Researcher: Which surface of the target does this antibody Fv cover? The target is the putative thiol-disulfide oxidoreductase DCC from Halobacteria.

Target sequence: MAPTLVYDDDCGFCTRAAEFVARHGSVEIVGFAELSPSLRDRLPPDYRECAHLVTEEAVYSCGESIERALAETALVPAALFGVFRALPGYPSLREWGYRRIAENRGTIGRLLP

Starting antibody: VH: QVQLVQSGAEVKKPGASVKVSCKASGYTFTDSVMHWVRQAPGQGLEWMGYINPNSGKTKYNEKFKGKATMTSDTSASTAYMELSSLRSDDTAVYYCARHYYASNGFDYWGQGTTVTVSS VL: DIVMTQSPSTLSASVGDRVTITCKASQSIPKMLAWYQQKPGKAPKLLISDASSLQSGVPSRFSGSGSGTEFTLTISSLQPDDFATYFCQQDLKVPLTFGQGTKLEIK

Folding the sequences together gives this model.
């Protein structure tokens, strides 16, 4: 099953980022407003708090969803993320970085072309 | 035993309104989303939208925004769909269909309500 | 909107035949696909959810397969009760959409 990235479609930055992933990888994208009830049921109850990547094996949330979505693009070798996930401290740093971007996404969205 | 029982057939003139009901039994009404699907004579199935009885939230197919209004009465375990400003091309069978939480697909359907709009 | 296209539109078959109905999606819908059976004057009945999961009470001669954009419904040995119209439906994103239907008729 092709992975599906679920994202906040009320956020211009989030929309542009999701569209970028879809253009460069084999990832379907679905905005929060487009969710079918069946897809929504696969997500955690507080699904609106971050992005999610739905695969056959698992649902990845927040920073990990973005990392695994990027692994589906031609821009980064997927094996490289496997190495990073094995490093102590990397998962925590990834989620910290995601939160910094998520908390500032309105400002970041206004600054991008 | 899950059951969805819809209101009876309606014959209306153009410009009128109709409200179709769908009474649910045999399950916890708020554990499901109620969808509405129409089928014009000799045609296929067309999704109109849904209501979540737990939150009251709705989602409409854009084709039916302004035409259809979906509501529910949790105390009566009943979903409703009102069609306004009826036209002859609104003639169809209208179904309610259940999506139960953590299930996939519409596992139970009402018997259908035929709405006929004729001048 | 995701367009669901079924083939064939009409299928003539005899009791005992193996029949296959195809459904194609205009974009990938992983396995978010359901199959319904409808007899004249009756509501549709769910046969298969999630592309391949057989619903309780549905005979095992029905099976579904596929993922992404191409899906099939197979009846391994057609019975008299199976003459009906069949619809596929994508369950990934709104608006939810159905195929145009395949009418399975007795030869």
């Amino acid at each position: 099953m092709a992975p599906t990235l679920v994202y906040d479609d009320d956020c211009g930055f989030c929309t542009r980022a999701a569209e970028f992933v879809a253009r460069h990888g084999s990832v379907e994208i679905v905005g929060f407003a487009e969710l079918s009830p069946s897809l929504r049921d696969r997500l955690p109850p507080d699904y609106r708090e971050c992005a999610h990547l739905v695969t056959e094996e698992a649902v990845y949330s927040c920073g990990e969803s973005i990392e695994r979505a990027l692994a589906e693009t031609a821009l980064v070798p997927a094996a490289l993320f496997g190495v990073f996930r094995a490093l102590p401290g990397y998962p925590s740093l990834r989620e910290w970085g995601y939160r910094r971007i998520a908390e500032n996404r309105g400002t970041i969205g206004r600054l991008l072309p | 035993q899950v059951q969805l029982v819809q209101s009876g057939a309606e014959v209306k003139k153009p410009g009128a309104s109709v409200k179709v009901s769908c009474k649910a039994s045999g399950y916890t009404f708020t554990d499901s989303v109620m969808h509405w699907v129409r089928q014009a004579p000799g045609q296929g199935l067309e999704w109109m939208g849904y209501i979540n009885p737990n939150s009251g939230k709705t989602k409409y197919n854009e084709k039916f925004k302004g035409k259809a209004t979906m509501t529910s009465d949790t105390s009566a375990s009943t979903a409703y769909m009102e069609l306004s400003s009826l036209r002859s091309d609104d003639t169809a069978v209208y179904y309610c269909a259940r999506h139960y939480y953590a299930s996939n697909g519409f596992d139970y359907w009402g018997q259908g309500t035929t709405v006929t709009v004729s001048s | 909107d995701i367009v669901m296209t079924q083939s064939p539109s009409t299928l003539s078959a005899s009791v005992g035949d193996r029949v296959t109905i195809t459904c194609k999606a205009s974009q990938s819908i992983p396995k978010m696909l359901a199959w319904y059976q409808q007899k004249p004057g009756k509501a549709p009945k769910l046969l298969i959810s999630d592309a391949s999961s057989l619903q309780s009470g549905v005979p095992s001669r029905f099976s579904g397969s596929g993922s992404g954009t191409e899906f099939t419904l197979t009846i391994s040995s057609l019975q008299p009760d199976d003459f009906a119209t069949y619809f596929c439906q994508q369950d990934l994103k709104v608006p939810l959409t159905f195929g145009q239907g395949t009418k399975l008729e007795i030869k």

Modeller: It mainly covers the target's largely helical stretch from Ala33 to Arg42, along with Glu28 and Val30 on a strand and Met1 and Glu56 in loops. Every structure and binding effect described here is computed, not measured. Antibody residues are marked HC or LC for heavy or light chain, numbered sequentially along each.

Researcher: Does the HC His99 to Glu variant retain, exceed or fall short of the starting design's binding?

Modeller: It is predicted to fall far short. HC His99, in CDR-H3, rests against target Pro37 and hydrogen-bonds to target Asp41. With glutamate, no reliable binding arrangement emerges, plausibly because its negative charge repels that aspartate.

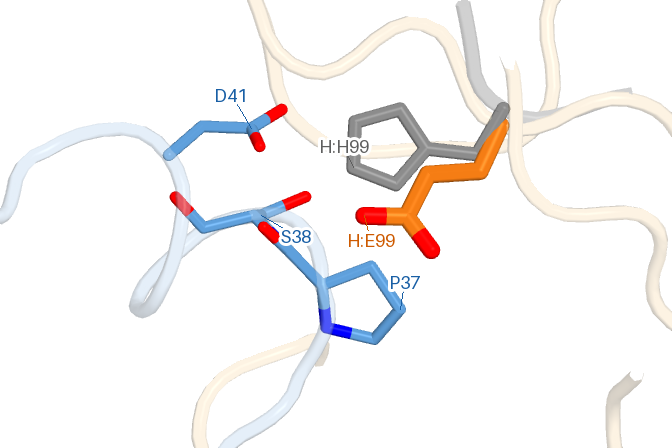
HC His99 to Glu is overlaid on the earlier pose near target Pro37, Ser38 and Asp41, with the old side chain gray, the new one orange and target residues blue. These views use one predicted model apiece and draw its polar contacts as dashes; the text goes by what most predictions agree on, which may be fewer bonds.

Researcher: Is binding diminished in the HC Gly105 to Ala variant?

Modeller: Yes, severely, in the prediction. This CDR-H3 glycine only grazes target Ser38, yet the variant cannot be placed with confidence. So slight a contact doesn't explain the loss; the loop may need glycine's small size or backbone freedom.

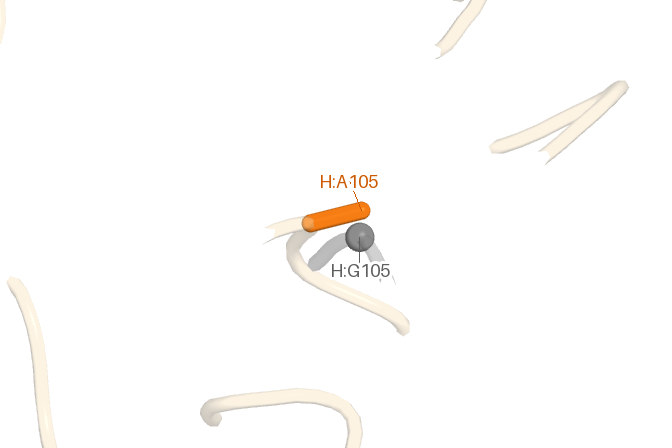
HC Gly105 to Ala is overlaid on the earlier pose.

Researcher: Which way does affinity move with LC Leu96 to Ile?

Modeller: Predicted affinity stays about level. In CDR-L3, leucine brushes target Ser36, while isoleucine brushes target Pro37. One marginal contact replaces another, and leucine stays.

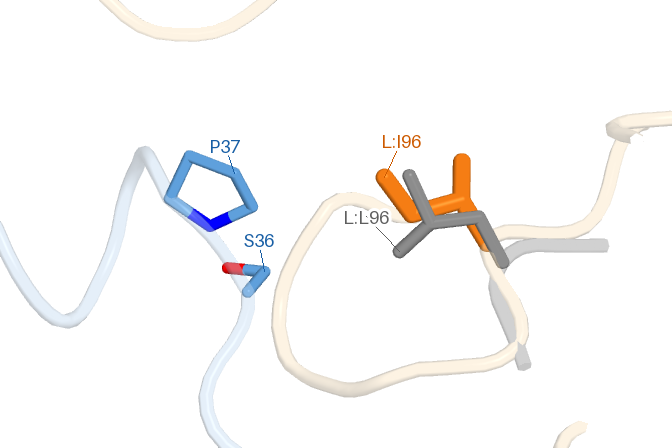
LC Leu96 to Ile is shown with target Ser36 and Pro37.

Researcher: What does HC Ala102 to Gly do to the interaction?

Modeller: It tightens the modelled interaction. Both residues hydrogen-bond to target Asp41 through the backbone, so the contacts don't explain the gain. Glycine may let CDR-H3 hold that bond with less strain. This variant becomes the parent sequence, the best so far and the base for further mutation.

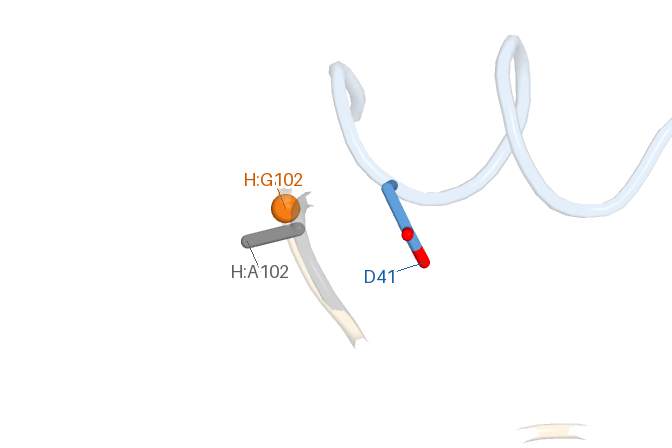
HC Ala102 to Gly is shown with target Asp41.

Researcher: Were the binder to carry HC Lys57 to Glu, how would it fare?

Modeller: Likely better than the parent sequence. The CDR-H2 lysine sits near target Arg48, positive beside positive. Glutamate makes no lasting target contact in this variant, so relief of repulsion is the probable benefit. Elsewhere, LC Gln27 gains a hydrogen bond to target Glu28, and LC Leu92 settles against the same residue. The mutation is kept.

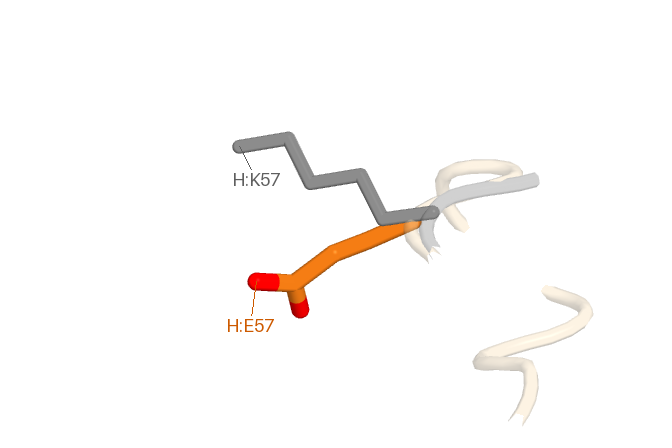
HC Lys57 to Glu is shown in close-up.

Researcher: Does LC Pro30 to Leu improve or worsen binding?

Modeller: It improves predicted binding. In the parent sequence, this CDR-L1 proline lies against target Glu28. Leucine instead reaches target Val54 and Thr55, whose methyl groups probably suit its longer nonpolar side chain.

Its neighbours shift too. LC Ser28 gains hydrogen bonds to the backbone of target Ala2 and, through its own backbone, to target Glu28. LC Gln27 trades its hydrogen bond to that glutamate for packing, LC Leu92 loses touch with it, and LC Lys31 leaves target Met1. The gain may reflect this whole rearrangement. Leucine joins the parent sequence.

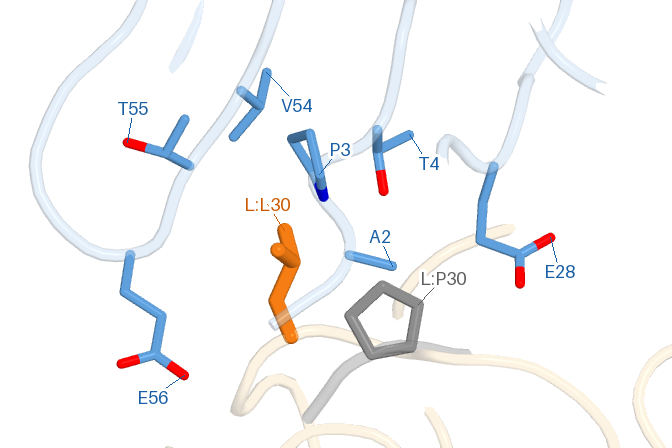
LC Pro30 to Leu is shown with target residues including Ala2, Glu28, Val54 and Thr55.

Researcher: Does HC Asn104 to His retain, exceed or fall short of the parent sequence's binding?

Modeller: It retains it, by the prediction. Either residue at this CDR-H3 position only skims target Ser38. HC Lys59 loses its hydrogen bond to the backbone of target Ala33, at no evident cost. Asparagine stays.

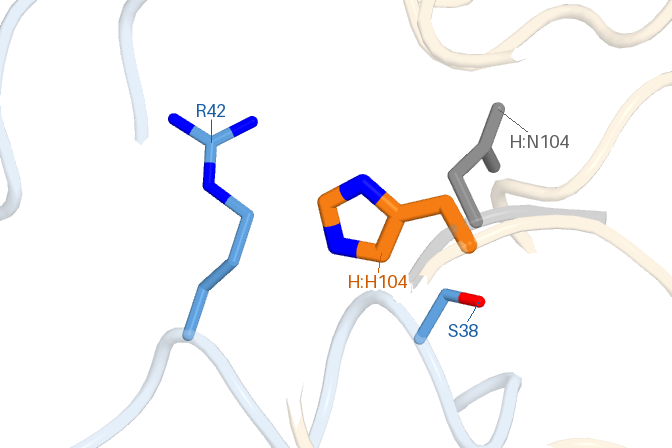
HC Asn104 to His is shown with target Ser38 and Arg42.

Researcher: Is binding diminished with HC Ser103 to Gly?

Modeller: No, computed binding is essentially undiminished. The CDR-H3 serine's backbone hydrogen bond to target Ser38 fades to a faint contact, and HC His99 and HC Gly102 lose their bonds to target Asp41. The contacts don't explain why this costs so little. The mutation is not adopted.

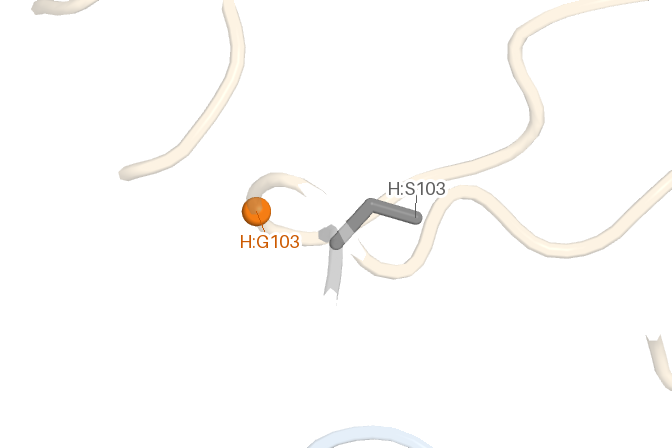
HC Ser103 to Gly is shown in close-up.

Researcher: In which direction does LC Gln27 to His move affinity?

Modeller: It is expected to stay put. Both side chains lie against target Glu28 from CDR-L1, so histidine seems an adequate stand-in, although LC Ser28 loses its backbone hydrogen bond to that glutamate. Glutamine remains.

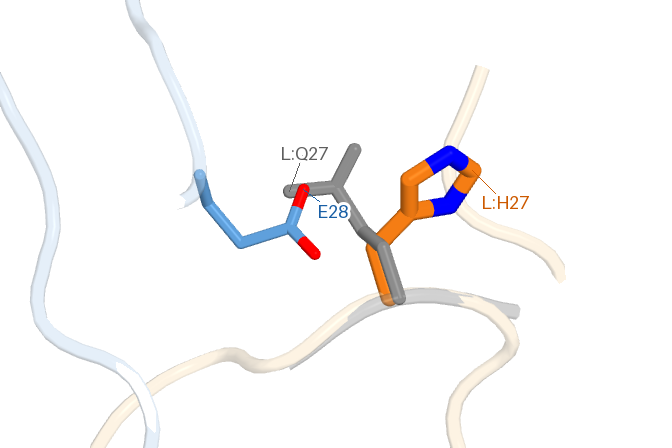
LC Gln27 to His is shown with target Glu28.

Researcher: Say what HC Glu57 to Asp does to the interaction.

Modeller: Nothing notable; the predicted interaction holds. In the current parent sequence, HC Glu57 forms a salt bridge with target Arg40, whereas the shorter aspartate finds no stable partner. This suggests that removing the lysine matters more than making the bridge. Glutamate stays.

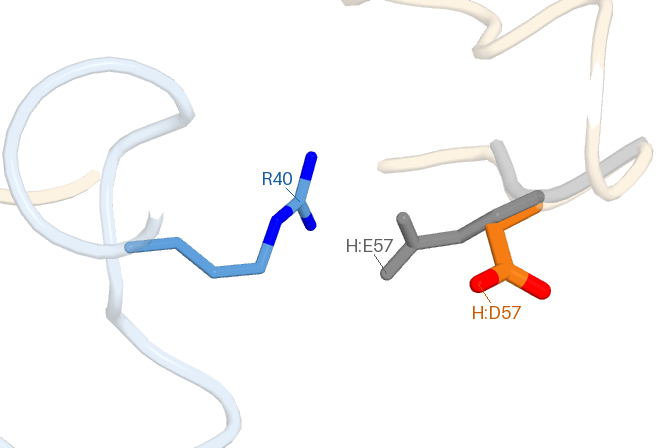
HC Glu57 to Asp is shown with target Arg40.

Researcher: How would the binder fare with LC Met32 to Ser?

Modeller: Likely worse than the parent sequence. This CDR-L1 methionine nestles against target Ser38 and Leu39, while serine, presumably too short and polar to cover that patch, holds no consistent contact. LC Leu92 also comes away from target Val30. A new salt bridge from LC Lys93 to target Glu34 apparently fails to compensate, and methionine is retained.

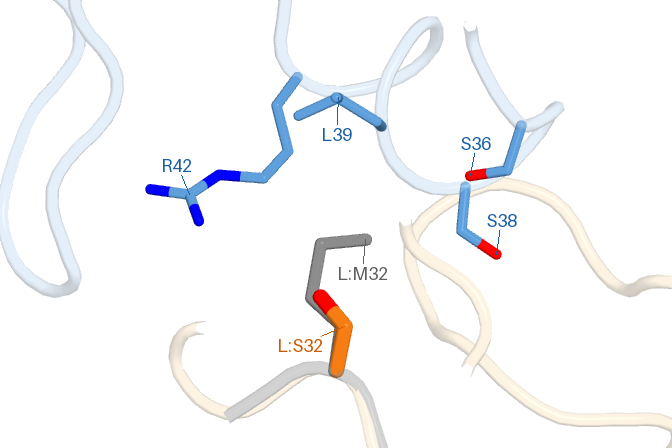
LC Met32 to Ser is shown with target Ser36, Ser38, Leu39 and Arg42.

Researcher: On the present parent sequence, does LC Leu96 to Ile improve or worsen binding?

Modeller: Neither; it again looks neutral in the prediction. Leucine's glancing contact with target Ser36 disappears and isoleucine makes no steady replacement, so that contact probably contributes little. Leucine remains.

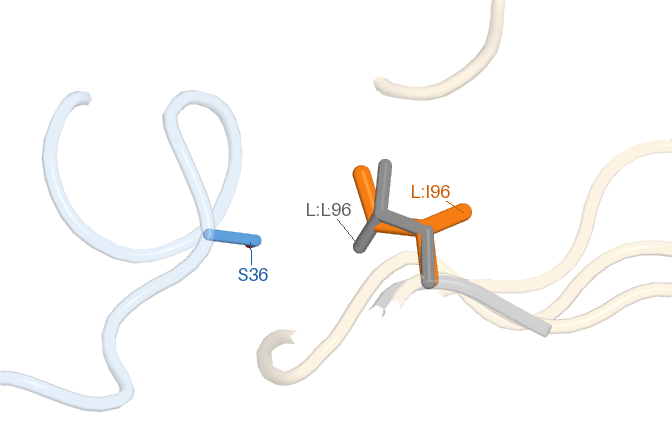
LC Leu96 to Ile is shown with target Ser36.

Researcher: Does LC Leu96 to Arg match, exceed or fall short of the parent sequence?

Modeller: Its predicted binding falls far short. Leucine hardly reaches target Ser36, but with arginine there is no trustworthy model of the complex. This position typically lies where HC and LC meet, and a long, charged side chain may not fit so near the middle of the interface. The mutation is dropped.

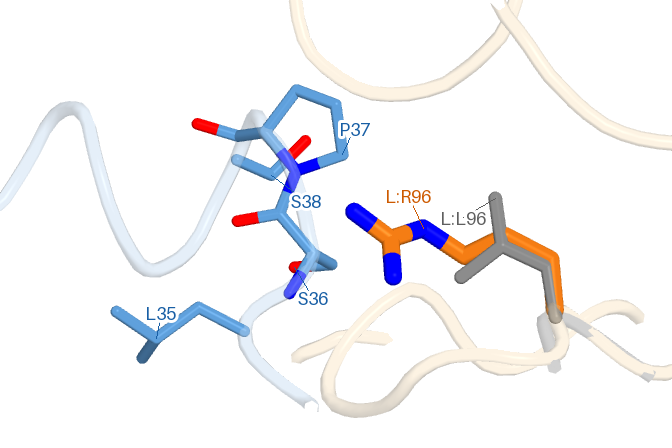
LC Leu96 to Arg is overlaid on the earlier pose near target Leu35, Ser36, Pro37 and Ser38.

Researcher: Does LC Lys31 to Asn diminish binding?

Modeller: No, modelled binding is about the same. Asparagine keeps this CDR-L1 position against target Glu56 and adds a hydrogen bond to target Arg42. Two other bonds vanish, perhaps offsetting it: HC Tyr50 to target Arg40, and HC Lys59 to the backbone of target Ala33. Lysine stays.

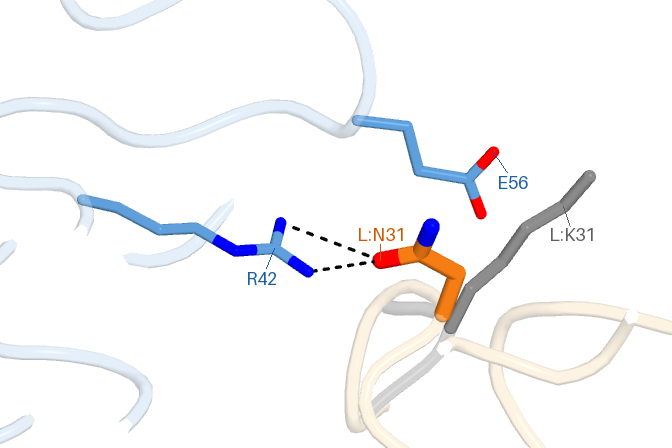
LC Lys31 to Asn is shown with target Arg42 and Glu56.

Researcher: Where does affinity go with HC His99 to Thr?

Modeller: Nowhere much, as computed. Histidine contacts target Pro37 and, in this parent sequence, hydrogen-bonds to target Ser38 and Asp41; threonine merely grazes that serine. Those contacts thus seem dispensable, which points to charge as the trouble with glutamate here. Histidine is kept.

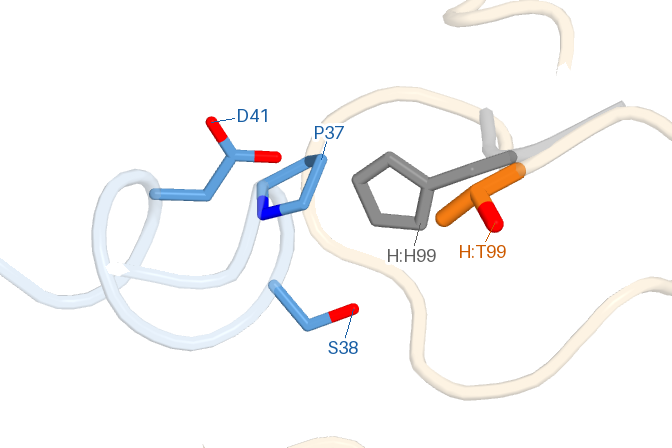
HC His99 to Thr is shown with target Pro37, Ser38 and Asp41.

Researcher: Which design ranks best overall?

Modeller: The one combining HC Ala102 to Gly, HC Lys57 to Glu and LC Pro30 to Leu. It is predicted to bind far better than the start, with a confidently modelled interface.

Its sequence: VH: QVQLVQSGAEVKKPGASVKVSCKASGYTFTDSVMHWVRQAPGQGLEWMGYINPNSGETKYNEKFKGKATMTSDTSASTAYMELSSLRSDDTAVYYCARHYYGSNGFDYWGQGTTVTVSS VL: DIVMTQSPSTLSASVGDRVTITCKASQSILKMLAWYQQKPGKAPKLLISDASSLQSGVPSRFSGSGSGTEFTLTISSLQPDDFATYFCQQDLKVPLTFGQGTKLEIK

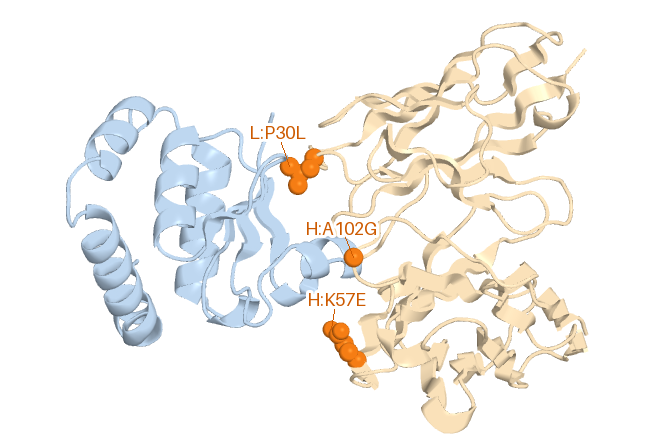
The final complex is shown with the target pale blue, the binder pale orange and the side chains that differ from the start as orange spheres.

Researcher: What does this target want from a binder?

Modeller: In the modelled interface, HC Val33, His35, Tyr50 and His99 surround target Pro37. The backbone of LC Asp91, Leu92 and Val94 holds target Glu34 and Ser36, while the CDR-H3 backbone bonds to target Ser38 and Asp41. Many of these antibody positions are never varied, so their individual importance is uncertain.

Around that core, the predictions favor sizeable nonpolar side chains in CDR-L1: LC Leu30 against target Val54 and Thr55, and LC Met32 against target Ser38 and Leu39. They also favor glycine at HC 102 and HC 105, either acidic residue at HC 57, histidine or threonine at HC 99, and leucine or isoleucine at LC 96. HC 103, HC 104, LC 27 and LC 31 each tolerate the one alternative tried.

They disfavor lysine at HC 57 and serine at LC 32, and most strongly glutamate at HC 99, arginine at LC 96 and even alanine's single methyl group at HC 105.